Scientist: The target is an EVE domain-containing protein, or possibly one domain of it: MSTWLAYWTSANIFEAERTRNWSHSCWGSKRKNFATKYVKGDTVYFTNIDENGYHSLFGKMILDEFITTKKKCEALIGRPLPRVPFETYWVGQKPWRKLEDIPFRELALTLEFASGKPLERNYNGQAFQTPRELSEDDINEVEDLWLSYTE

The starting design is a 90-residue minibinder: SMEEKLLKVVAKVKAKIEALKSIKDPKKIVKELKKEARKLAEELKKKGLRVHIFVRREGNNLVVPFQYYDKKTRERLTATIIAPIPKENN

How does it sit?

Colleague: All structures and outcomes here are computed, with no experimental check. The binder lays its strands against the target's helices. Binder Phe54 packs on target Glu106, Leu107 and Thr110, while His52 and Tyr69 meet the stretch from Asp144 to Tyr149. Binder Arg38, Arg56 and Glu58 form salt bridges with target Glu141, Glu106 and Arg121, respectively.

Scientist: The first step is His52Asn, in strand 1. The histidine hydrogen-bonds to target Asp144 and packs against it and Leu145. What happens?

Colleague: It ranks higher and becomes the baseline. Asn52 keeps the Leu145 contact and hydrogen-bonds to target Ser148, while binder Lys34 and Arg38 gain salt bridges to Glu141 and Asp144. A compact, neutral amide probably fits this polar spot better.

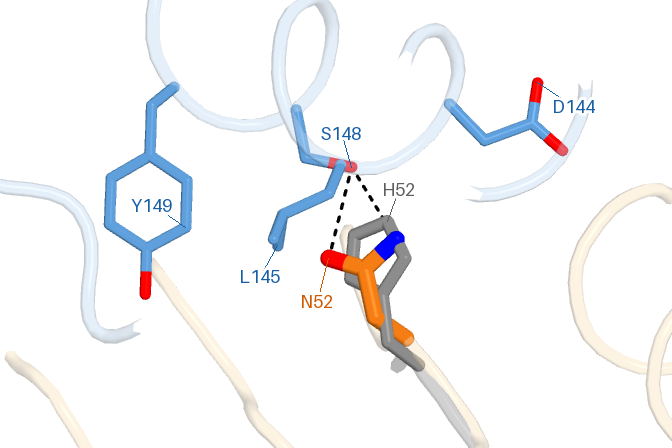
His52Asn near target Asp144, Leu145 and Ser148, with the old side chain gray, the new one orange and target residues blue. Throughout, dashed lines are the polar contacts of just the one model drawn; the description keeps to bonds found in a majority of the models.

Scientist: What about Tyr69Phe, in strand 3, where the tyrosine rests on target Tyr149?

Colleague: It is predicted to be neutral, so the baseline stays. Phenylalanine packs on Tyr149 too, suggesting that the hydroxyl adds little.

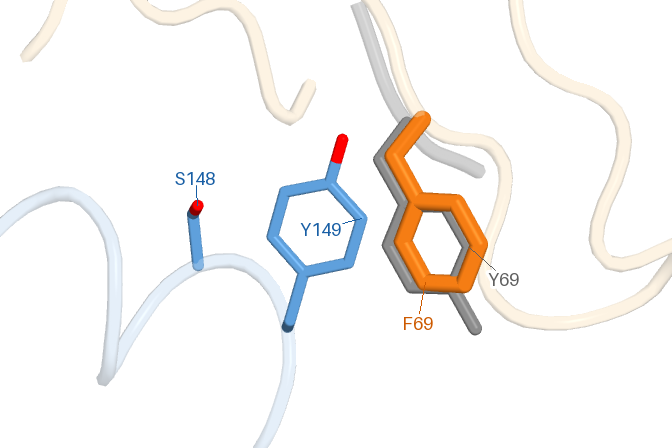
Tyr69Phe beside target Ser148 and Tyr149.

Scientist: Next is Arg50Ser/Phe54Ile/Arg76Met. Arg50 grazes target Leu147, Ser148 and Glu151, Phe54 packs on Glu106 and Leu107, and Arg76 hydrogen-bonds to the Asp101 backbone.

Colleague: That is far inferior by the score, and the binder has no reliable placement. Losing the aromatic ring at 54 could be responsible, but the edits can't be separated.

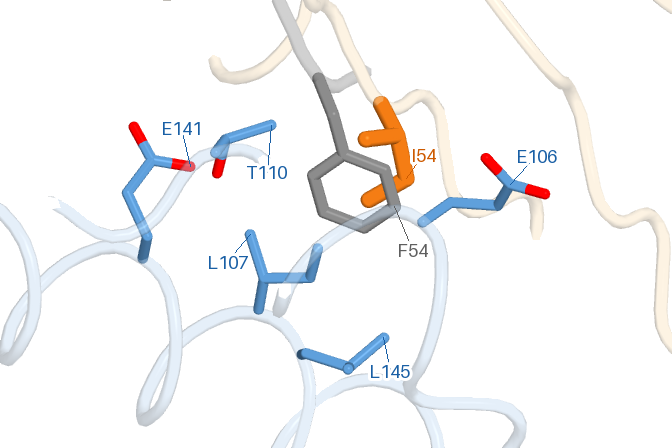
Phe54Ile among target Glu106, Leu107, Thr110 and Leu145.

Scientist: And Lys45Arg/Tyr69Ile/Glu75Lys? Lys45 pairs with target Glu151, Tyr69 lies on Tyr149, and Glu75 has no lasting contact.

Colleague: It ranks much lower. Arg45 loses the salt bridge and only brushes target Asp144, Ile69 still meets Tyr149, and Lys75 stays unengaged. Binder Gln67 and Arg76 lose their hydrogen bonds to the target backbone, and Asn52 leaves Leu145. The binder may shift, though no single edit can be blamed.

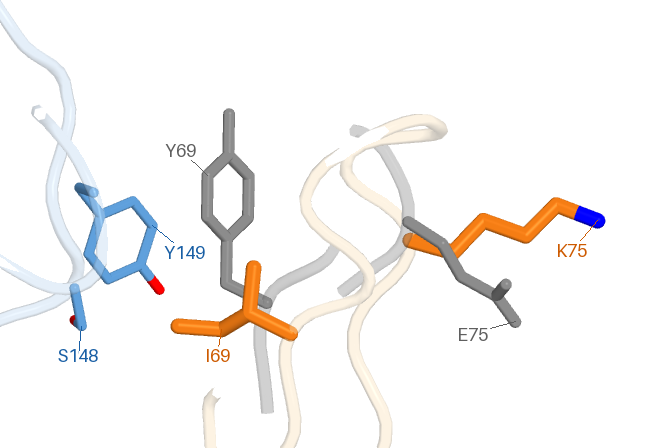
Tyr69Ile/Glu75Lys, with target Ser148 and Tyr149.

Scientist: In the baseline, Glu58 in strand 2 only just reaches target Arg121. How does Glu58Asp fare?

Colleague: It is predicted to bind worse, even though Asp58 forms a salt bridge with Arg121. The contacts don't explain the drop.

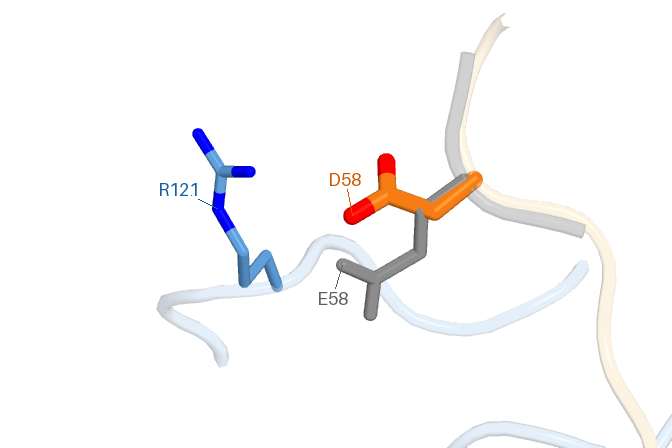
Glu58Asp opposite target Arg121.

Scientist: Asn52 touches target Leu145 and hydrogen-bonds to Ser148. What does Asn52Phe do?

Colleague: It is predicted to be strongly deleterious. The ring packs on Asp144, Leu145 and Ser148 but can't make the hydrogen bond, and binder Gln67 and Arg76 lose theirs to the target backbone. Its bulk may push the neighboring strands out of position.

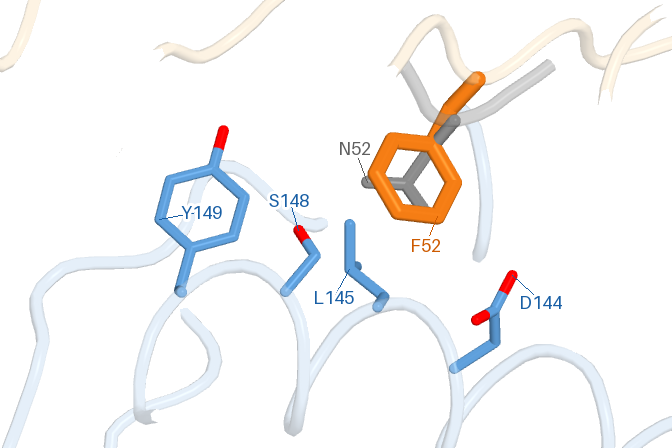
Asn52Phe with target Asp144, Leu145 and Ser148.

Scientist: Then comes Arg56Lys, in strand 2. The arginine pairs with target Glu106 and lies across Leu109 and Thr110.

Colleague: The design ranks far lower, with no dependable bound arrangement. Positive charge alone seems insufficient. Arginine's flat guanidinium group reaches farther and can pack and donate hydrogen bonds in ways lysine can't.

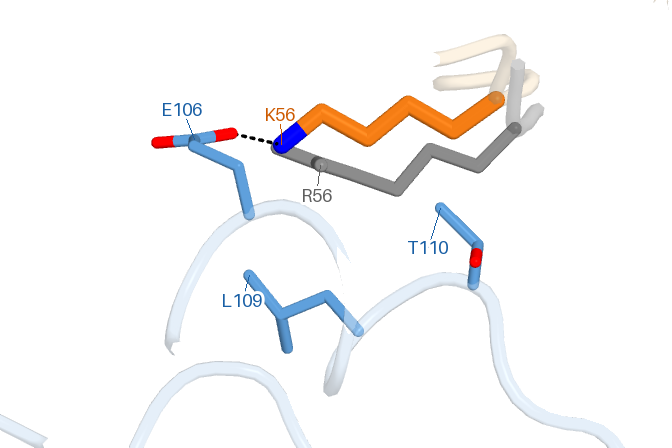
Arg56Lys near target Glu106, Leu109 and Thr110.

Scientist: What of Glu42Lys/Tyr69Phe/Arg76Val? Glu42 has no steady partner, Tyr69 sits on target Tyr149, and Arg76 hydrogen-bonds to the Asp101 backbone.

Colleague: This is superior by the score, and all three edits enter the baseline. Lys42 has no steady partner either, Phe69 stays on Tyr149, and Val76 packs on target Pro103 and Tyr149. Binder Arg50 gains packing on Ser148, and Phe54 and Arg56 gain contacts with Thr110.

Scientist: Which edit accounts for that?

Colleague: None is isolated as the cause. Tyr69Phe is neutral alone, which points toward the others. Valine plausibly suits the nonpolar rings it meets, while Lys42 might complement this acidic face from a distance.

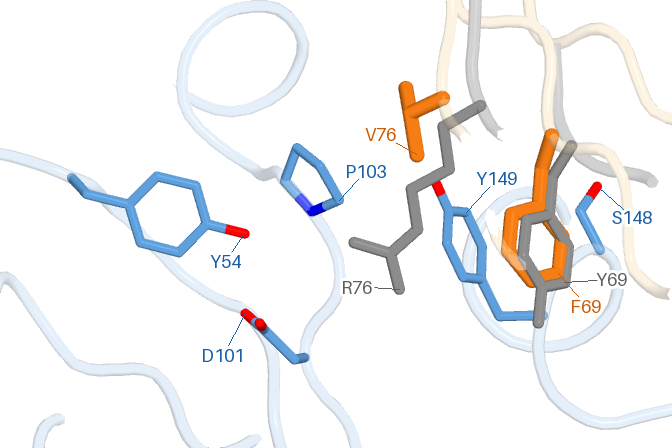
Arg76Val/Tyr69Phe with target Asp101, Pro103 and Tyr149.

Scientist: Lys34, in helix 2, now lightly touches target Thr110, Glu112 and Glu141. What happens with Lys34Ala?

Colleague: The prediction is for worse binding. Ala34 makes no sustained contact, binder Arg50 loses its packing on Ser148, and Phe54 and Arg56 lose contacts with Thr110. A positive charge near those glutamates may help even without a fixed salt bridge.

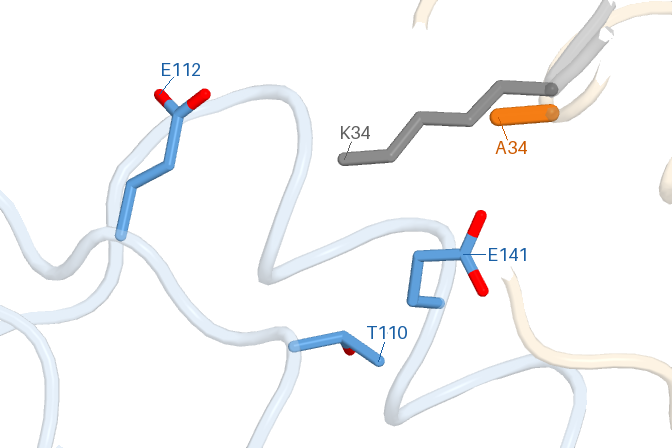
Lys34Ala near target Thr110, Glu112 and Glu141.

Scientist: And Arg56Glu? The arginine now bonds to both the side chain and backbone of target Glu106, hydrogen-bonds to Thr110, and packs on it and Leu109. It also lies near the like-charged Arg121.

Colleague: It is far inferior by the score, and no credible pose emerges. Glutamate would face the negative Glu106 and can't donate those hydrogen bonds, which probably outweighs any attraction to Arg121.

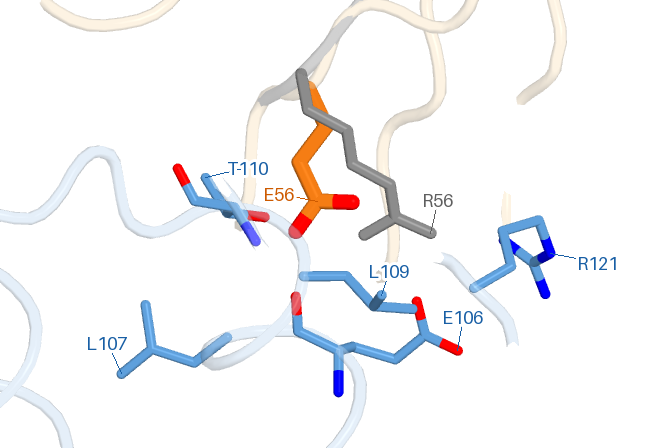
Arg56Glu laid onto the baseline's pose, with target Glu106, Thr110 and Arg121.

Scientist: How about Arg56His, replacing that same arginine on target Glu106, Leu109 and Thr110?

Colleague: It ranks lower. His56 still packs on Leu109 and Thr110, but the salt bridge and hydrogen bonds go, and binder Phe54 loses Thr110. A flat side chain may preserve some of the fit, though only arginine seems to combine that with reach and charge.

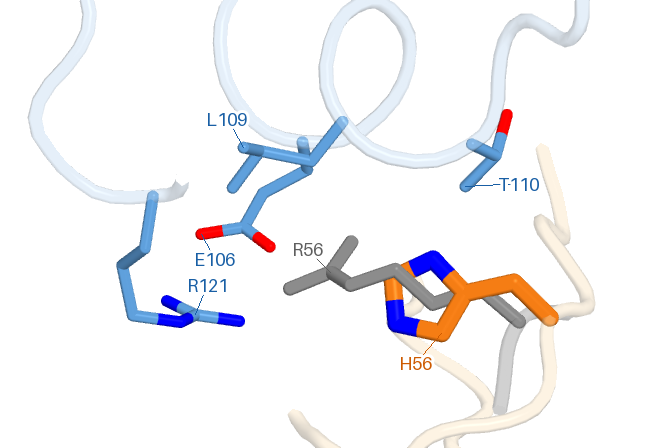
Arg56His beside target Glu106, Leu109 and Thr110.

Scientist: Take Phe54Leu/Phe69Val/Arg74His. Phe54 packs on target Glu106, Leu107, Thr110 and Leu145, and Phe69 on Tyr149. Arg74 pairs with Glu100, close to Lys98.

Colleague: The set is predicted to be highly deleterious, leaving the binder's position uncertain. Two aromatic rings and a salt-bridging charge go at once, so any of them could contribute.

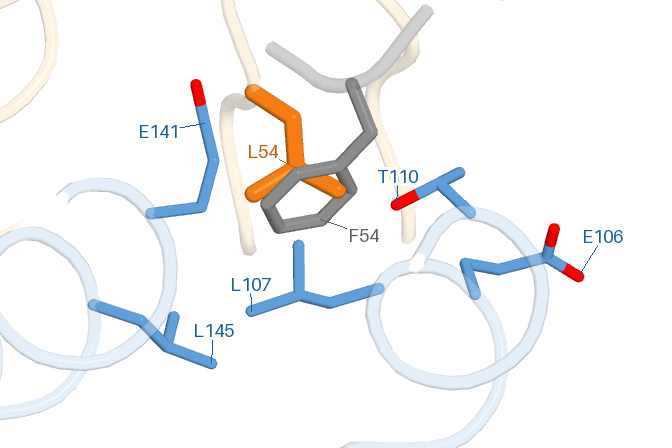
Phe54Leu among target Glu106, Leu107, Thr110 and Leu145.

Scientist: Glu58 forms a salt bridge with target Arg121 in this baseline. What does Glu58Gln give?

Colleague: A much lower rank. Gln58 has no steady contact, and binder Arg38, Arg50 and Phe54 lose packing on Asn140, Ser148 and Thr110, respectively. Glutamine has nearly the same shape, so the charge probably matters. Given the aspartate result, length may matter too.

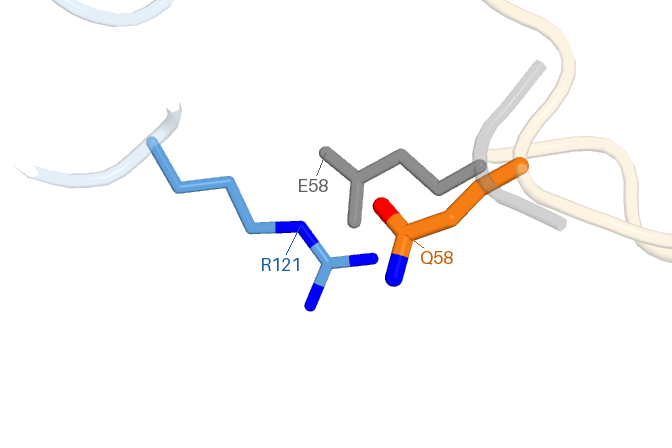
Glu58Gln opposite target Arg121.

Scientist: Now Arg50Val/Phe54Leu/Phe69Ala. Arg50 packs on target Ser148 and hydrogen-bonds to its backbone and that of Glu151. Phe54 spans Glu106, Leu107, Thr110 and Leu145, and Phe69 rests on Tyr149.

Colleague: This is predicted to bind far worse. Val50 keeps only the Ser148 packing, Leu54 reaches just Glu106 and Leu107, and Ala69 touches Ser148 and Tyr149. Binder Lys71 and Arg74 pick up packing, but Arg56 loses hydrogen bonds to Glu106 and Thr110. The smaller side chains may collectively let the binder slip.

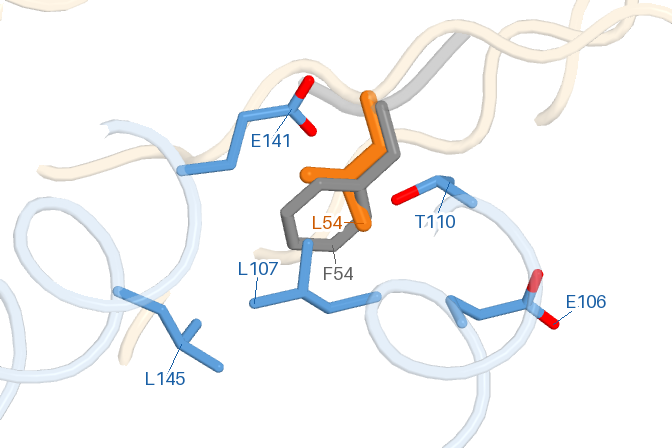
Phe54Leu, one edit of the set, with target Glu106, Leu107, Thr110 and Leu145.

Scientist: What about Asn52Glu, where the asparagine meets target Leu145 and hydrogen-bonds to Ser148?

Colleague: By the score it is greatly inferior. Glu52 keeps both contacts, but binder Arg50 loses its packing on Ser148 and its bond to Glu151, and Arg56 its bond to Thr110. Extra length and a negative charge near target Asp144 are likely problems. Histidine, phenylalanine and glutamate are all larger than asparagine, and all rank below it.

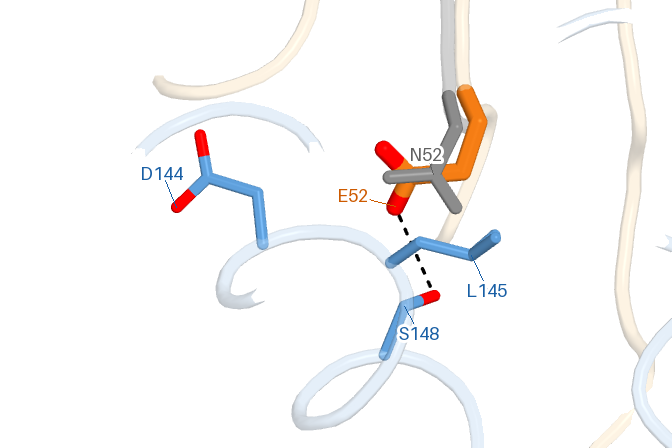
Asn52Glu near target Asp144, Leu145 and Ser148.

Scientist: And Phe54Leu by itself, replacing the ring against target Glu106, Leu107, Thr110 and Leu145?

Colleague: It ranks far lower, with no trustworthy pose. This edit alone is enough for a large drop, so it could explain much of the loss in both sets containing it. Leucine is hydrophobic but probably too small to span both target helices.

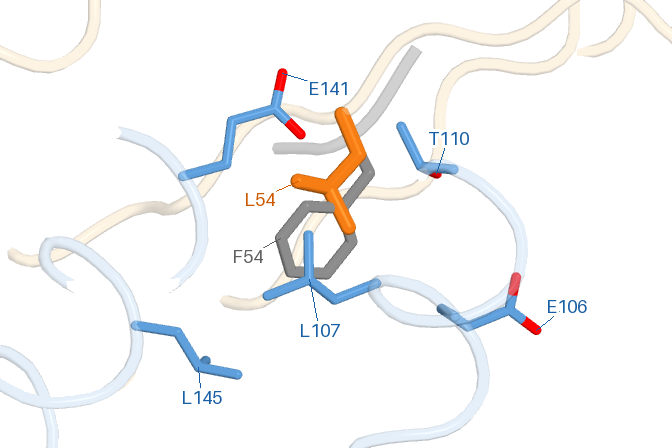
Phe54Leu alone, with target Glu106, Leu107, Thr110 and Leu145.

Scientist: How does Lys34Arg do, given the lysine's faint contacts with target Thr110, Glu112 and Glu141?

Colleague: It is predicted to be neutral, and lysine stays. Arg34 forms a salt bridge with Glu112, yet either positive side chain seems to serve.

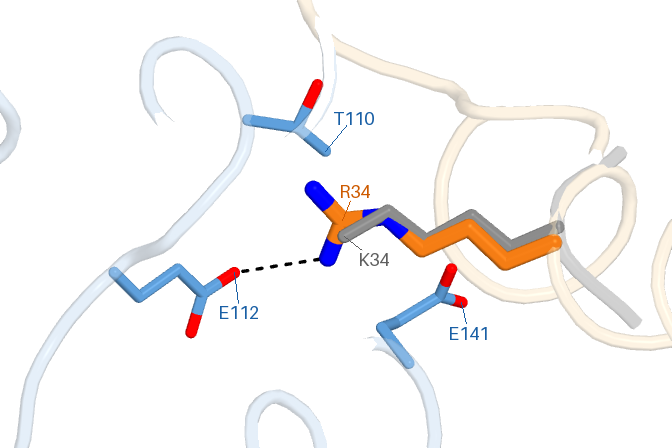
Lys34Arg with target Thr110, Glu112 and Glu141.

Scientist: And Lys34Glu, at that same spot by target Thr110, Glu112 and Glu141?

Colleague: Predicted binding is much worse, and the binder can't be placed with confidence. Repulsion from the target's glutamates is the likely cause. That fits the series, in which positive ranks highest, uncharged lower and negative much lower.

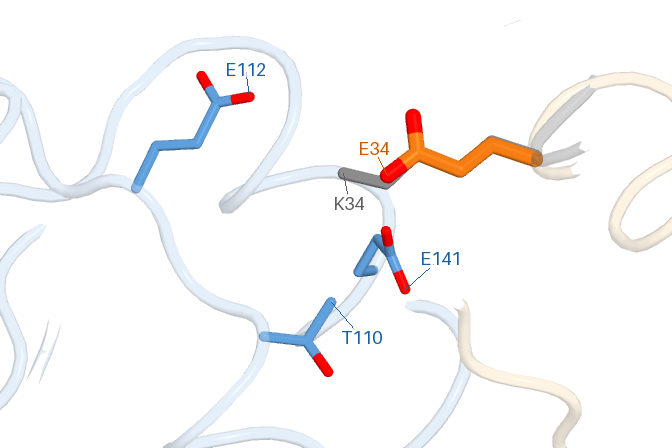
Lys34Glu laid onto the baseline's pose, near target Thr110, Glu112 and Glu141.

Scientist: Which design is best overall?

Colleague: The one carrying Glu42Lys/His52Asn/Tyr69Phe/Arg76Val. It ranks far above the start, and its predicted interface is confident.

Its sequence is: SMEEKLLKVVAKVKAKIEALKSIKDPKKIVKELKKEARKLAKELKKKGLRVNIFVRREGNNLVVPFQYFDKKTREVLTATIIAPIPKENN

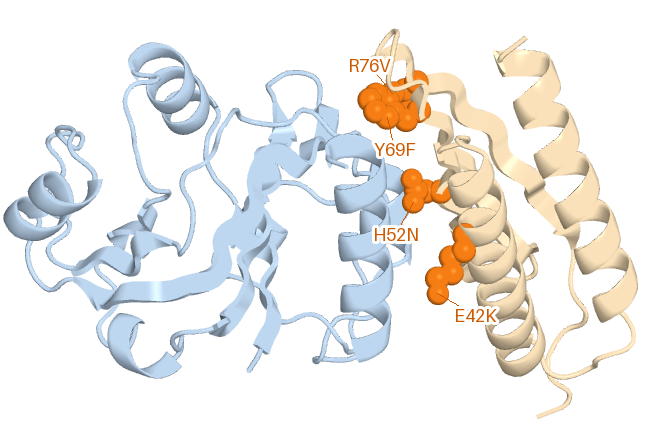
The final complex, with the target pale blue, the binder pale orange and side chains that differ from the start as orange spheres.

Scientist: So what does this target want from a binder?

Colleague: The predictions favor phenylalanine at binder position 54, spanning target Leu107, Thr110 and Leu145, and arginine at 56, engaging Glu106 and Thr110. Around them, they favor glutamate at 58 facing Arg121, a small neutral amide at 52 for Ser148, and a positive charge at 34 near Glu112 and Glu141.

At target Tyr149, either phenylalanine or tyrosine serves at binder position 69, and valine at 76 adds nonpolar packing, though its benefit is only seen in combination. Binder Arg38, Lys45 and Arg74 pair with the target's acidic residues and Arg50 bonds to its backbone, but their individual worth is untested.

The predictions disfavor negative charge at 34, 52 or 56, bulk at 52, a smaller aliphatic side chain at 54, and a shortened or neutralized glutamate at 58. Even lysine in place of Arg56 is best avoided, since shape appears to matter there along with charge.